# Recognizing a helical surface on a site-specific integrase

The site on this Microbacteriaceae site-specific integrase posed a problem of mixed chemistry. Its helices and loops placed aromatic and aliphatic side chains close to arginines and a glutamate, so a binder had to accommodate nonpolar surface and both signs of charge.

Target sequence: MRFDEEEAYVPQMNAAYWSHIGDFVRAAVVDAAPGTVYSERELYAAATPLTLWAWQTAAMPLERDVIFAVRTIERFTAVGLSHYGSKASRNTLRSRLLRISEALLDAEAPPVLRPLGGSDPSAPYTARDVVTLKSWAIAQTTAERRSNAESLLALGLGAGLAGREIVNLTIGDIRADHDGVLITVRGERARVVPVLREWERALAERVDGCQDETWAFREQHAGANRNLITDFVSRAEGKIRLQARRMHSTWIVQHLEAGTPLVPLMRAAGLQSPEALDRFLRFVREPDATYFRNALRDAVAIPR

The starting design was a 67-residue minibinder with two helices: SAEQAEFYISILTTMLGMFKDDKAKAIREAGDLNSPDVQETLQELDEIIAFLQEQIEKLKALKAALQ

All structures and outcomes described here were computed, and none was tested by experiment. Each variant was made from the template, meaning the best design up to that point.

## The first helix and its charged edge

Of the two, the template and the D21K variant, the better predicted binder was the template. Binder Asp21 had formed a salt bridge with target Arg41. Lysine still lay against that arginine but brought positive charge next to positive charge, which probably turned an attraction into a repulsion.

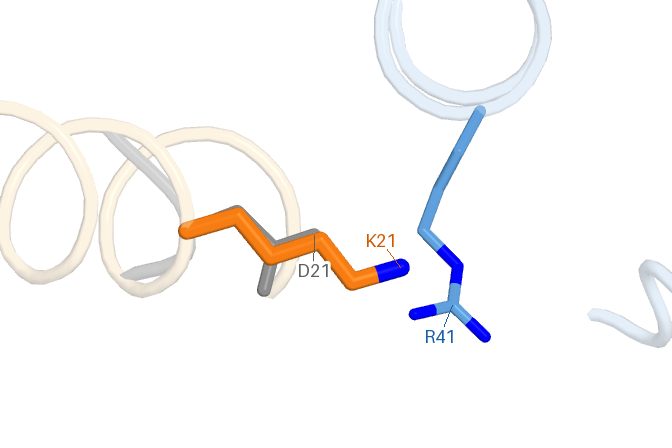
D21K beside target Arg41, with the old binder laid onto the new pose, the old side chain gray, the new one orange and target residues blue. The close-ups each come from a single predicted structure, whose polar contacts are dashed; only those that persist from model to model count as bonds in the text.

Variant M15R showed a large loss in predicted affinity. Binder Met15 had nestled among target Pro49, Leu81 and Leu93, whereas the arginine variant could not be placed reliably on the target. Those nonpolar neighbours presumably offered nothing to repay the cost of stripping water from a charged group.

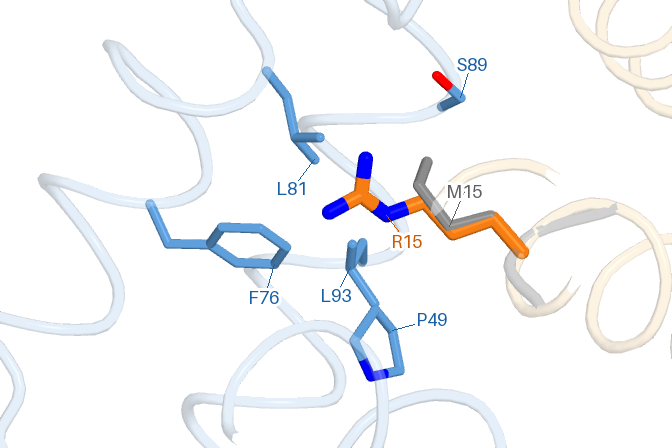
M15R laid onto the template's pose, near target Pro49, Phe76, Leu81 and Leu93.

T14V in the binder was predicted to improve binding, and this variant became the template. Binder Thr14 had rested on target Thr48 and Pro49, while valine rested on Ala45 and Pro49. The two side chains are nearly the same shape, so the gain probably came from presenting a methyl group instead of a hydroxyl to a largely nonpolar patch.

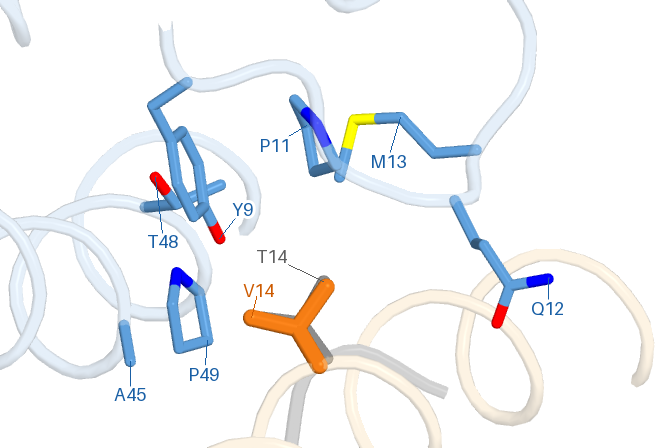
T14V with target Ala45, Thr48, Pro49 and nearby loop residues.

Between the template and the M15G variant, the template was by far the better predicted binder. Glycine kept none of the contacts that binder Met15 had made with target Pro49, Leu81 and Leu93, and it may also have loosened the helix. Together with the arginine result, this suggested that the position needed nonpolar bulk.

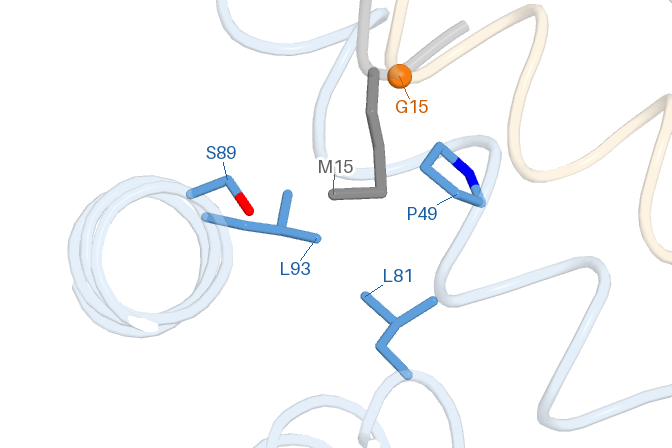
M15G facing target Pro49, Leu81, Ser89 and Leu93.

## Along the binding face

Variant F7Y+V14E+D22L+F51L suffered a large loss in computed affinity. No dependable bound arrangement emerged. In the template, binder Phe7 had met target Tyr17, Leu52, Trp53 and Gln56, and binder Phe51 had covered target Gly85 and Ser86. Placing a charge at binder position 14 and removing the salt bridge from binder Asp22 to target Arg96 were both plausible causes, but neither was isolated.

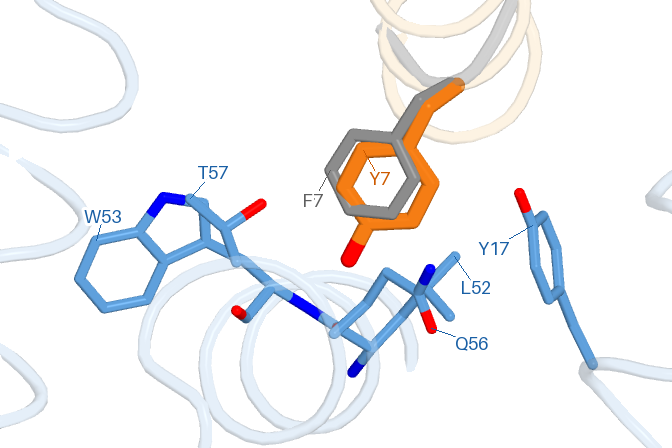
F7Y laid onto the template's pose, near target Tyr17, Leu52, Trp53 and Gln56.

T13S+M18A+P36L+L52M was expected to give a far poorer binder than the template. Binder Met18 had spanned target Ala45, Ala46, Leu93 and Arg96, whereas alanine only grazed Ala45. The binder's new Ser13, Leu36 and Met52 made glancing contact with target Gln12, Arg218 and Ser89, respectively. Losing the methionine's reach seemed the likeliest cause, although the other mutations may have contributed.

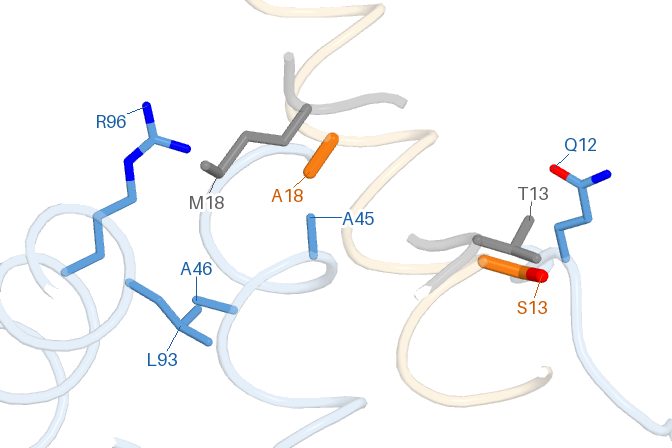
M18A and T13S with target Gln12, Ala45, Ala46, Leu93 and Arg96.

## The salt bridges and the second helix

Of the template and the D22W+P36H variant, the predictions strongly favored the template. Binder Asp22 had paired with target Arg96 despite lying near the like charge of Glu42. Tryptophan lay against target Thr92 and Arg96 but could form no salt bridge, while binder position 36 made no lasting contact before or after. The charge pair may therefore have been worth more than the added bulk, though an effect of the histidine could not be excluded.

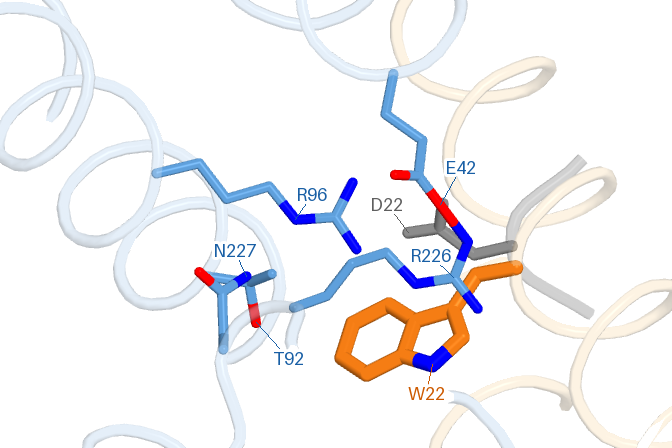
D22W among target Glu42, Thr92 and Arg96.

Variant K25I showed essentially no change in predicted affinity and was not carried forward. Binder Lys25 had formed a salt bridge with target Glu42, and isoleucine simply leaned on the same residue. Either that bridge contributed little, as is common for charge pairs exposed to water, or the new contact made up for it.

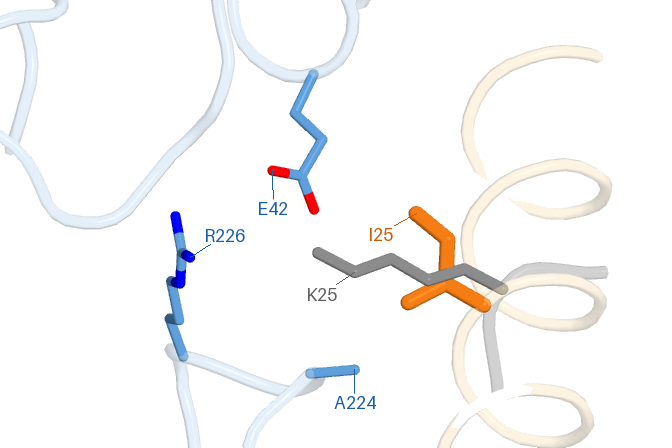
K25I beside target Glu42, Ala224 and Arg226.

L12W+K25E+I48N+L59Y was predicted to make a much poorer binder. The complex could no longer be modelled with confidence. Binder Leu12 and Leu59 had both touched target Tyr84, and binder Ile48 had lain over target Ala88 and Ser89. Larger rings could have crowded the tyrosine, asparagine could have weakened the second helix's packing, and binder Glu25 could have repelled target Glu42. These effects could not be separated.

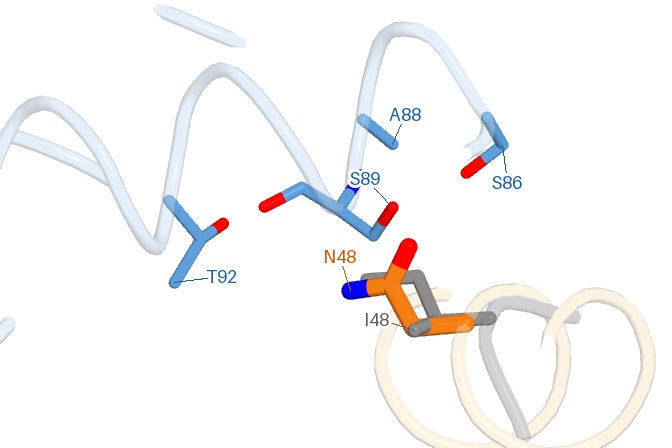
I48N laid onto the template's pose, near target Ser86, Ala88, Ser89 and Thr92.

## Around target Pro49

Between the template and the Q4E+V14M+D22E+T41E variant, the better modelled binder was the template. Methionine at binder position 14 reached target Pro11, Met13, Thr48 and Pro49. Binder Glu22 kept the bridge to target Arg96, binder Glu41 touched target Arg245, and Glu4 stayed free. However, binder Tyr8 lost its hydrogen bond to the backbone of target Gly80, binder Ile11 shifted from target Trp53 to Pro49 and Leu52, and binder Met15 left Pro49. The new contacts apparently did not repay this disturbance.

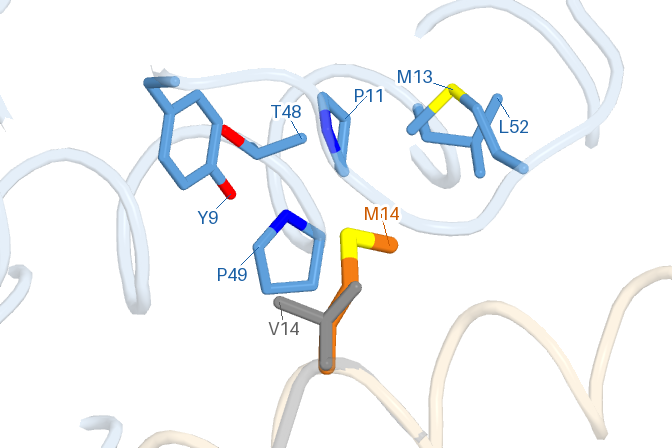
V14M near target Pro11, Met13, Thr48 and Pro49, with the old binder laid onto the new pose.

Variant V14F+F19T showed a steep fall in predicted affinity. Its position on the target was too uncertain to assign contacts. Binder Val14 had fitted against target Ala45 and Pro49, where a phenyl ring may have lacked room. Binder Phe19 had covered target Ser89 and Thr92, which threonine may have been too short to do. Either mutation could have been responsible.

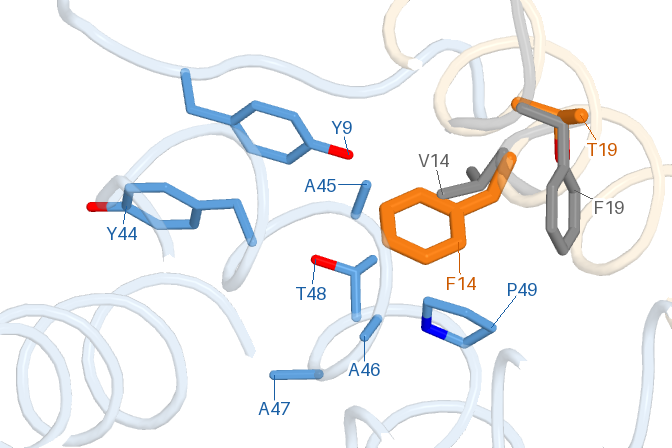
V14F and F19T laid onto the template's pose, with target Ala45, Thr48 and Pro49.

I11V+K20E+D22E+D37E was expected to bind far more weakly than the template. The shortened side chain at binder position 11 met target Leu52 and Phe76 instead of Trp53, and binder Met18 lost target Ala46. Binder Glu22 retained its salt bridge, Glu20 made no lasting contact, and Glu37 only brushed target Arg164. These modest shifts did not readily explain so large a loss.

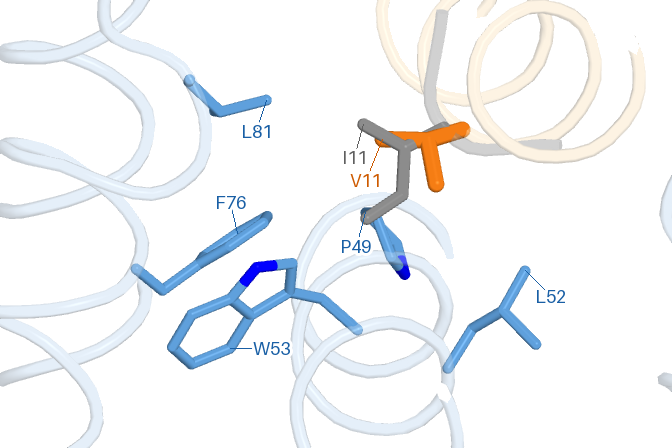
I11V among target Pro49, Leu52, Trp53, Phe76 and Leu81.

## The aromatic patch and its neighbouring loop

Of the two, the template and the F7V+T41D variant, the better predicted binder was the variant, which became the new template. Binder Val7 kept the phenylalanine's contacts with target Tyr17, Leu52 and Gln56 but gave up Trp53. Binder Tyr8 now donated or accepted a hydrogen bond with that tryptophan and settled against target Gly80, while binder Glu6 met target Tyr17. The smaller residue may have let its neighbours seat more closely. Binder position 41 made no lasting contact as either residue, but an indirect contribution remained possible.

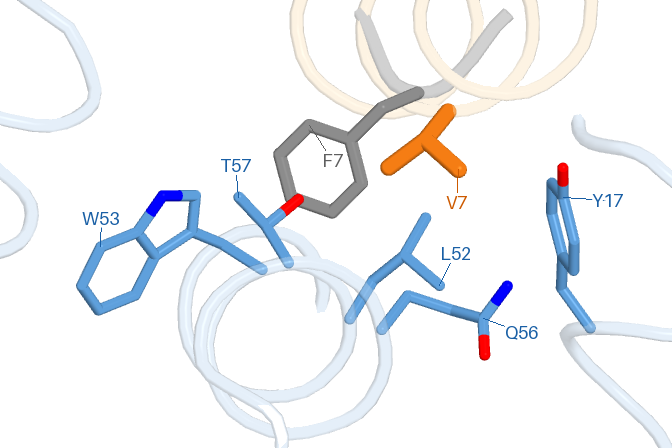
F7V with target Tyr17, Leu52, Trp53, Gln56 and Thr57.

Variant E6F+I11D brought a large loss in computed affinity. No reliable model of the complex resulted. In the template, binder Ile11 had been surrounded by target Pro49, Leu52, Trp53 and Phe76, an unfavorable setting for a carboxylate. Burying that charge was the more obvious explanation, although the phenylalanine that replaced binder Glu6 beside target Tyr17 was not tested alone.

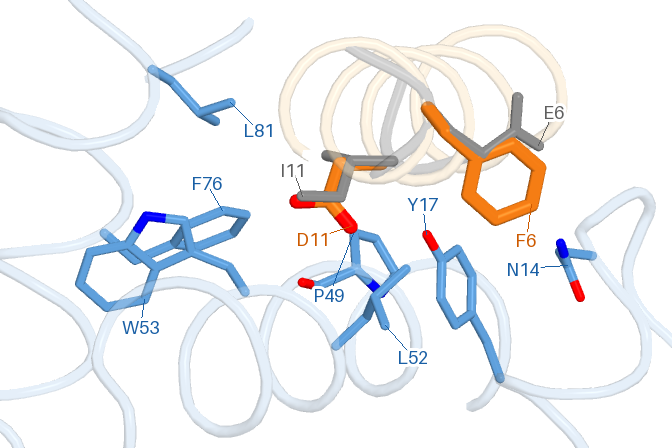
I11D and E6F laid onto the template's pose, near target Tyr17, Pro49, Leu52, Trp53 and Phe76.

A2V+A5V+S10N+L59E was predicted to give a better binder than the template, and all four mutations were kept. Binder Asn10 preserved the serine's contacts with target Met13 and Tyr17 and added a hydrogen bond to the backbone of target Asn14. Binder Glu59 lay against target Tyr84 as leucine had, and positions 2 and 5 remained without steady contacts. The longer reach of the amide was a plausible source of the gain, though it was not isolated.

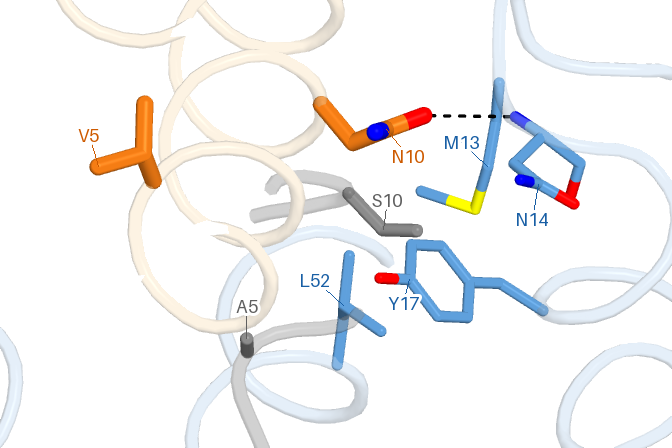
S10N and A5V with target Met13, Asn14, Tyr17 and Leu52.

## The interface as a whole

The best design overall carried A2V+A5V+F7V+S10N+T14V+T41D+L59E. Its interface was modelled with confidence, and it was predicted to bind far better than the starting design.

Its sequence was: SVEQVEVYINILTVMLGMFKDDKAKAIREAGDLNSPDVQEDLQELDEIIAFLQEQIEKEKALKAALQ

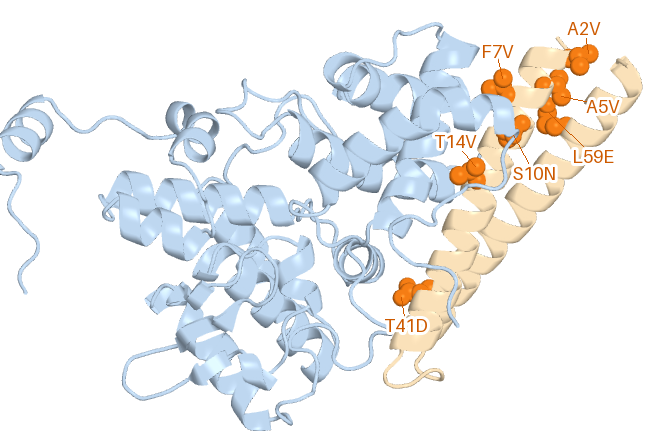
The whole final complex, with the target pale blue, the binder pale orange and the side chains that differ from the start shown as orange spheres.

The predictions favored a nonpolar stripe along the binder's first helix. Val7 and Ile11 met the patch around target Leu52, compact Val14 sat on target Pro49, and the long side chains of Met15 and Met18 reached target Leu93. Single mutations supported this reading at positions 14 and 15, while the rest came from combined mutations. Binder Leu12, Phe19, Ile48 and Phe51 covered the target's stretch from Tyr84 to Thr92.

Around that stripe, the favored designs gave polar groups specific partners. Binder Tyr8 formed hydrogen bonds with target Trp53 and the Gly80 backbone, and binder Asn10 with the target's Asn14 backbone. Binder Asp21 and Asp22 paired with target Arg41 and Arg96, whereas binder Lys25 appeared replaceable by isoleucine.

The predictions disfavored a positive charge at binder position 21 and either arginine or glycine at 15. With less certainty, they also argued against charge at 11 or 14, a bulky residue at 14, shorter side chains at 18 or 19, and replacement of Asp22.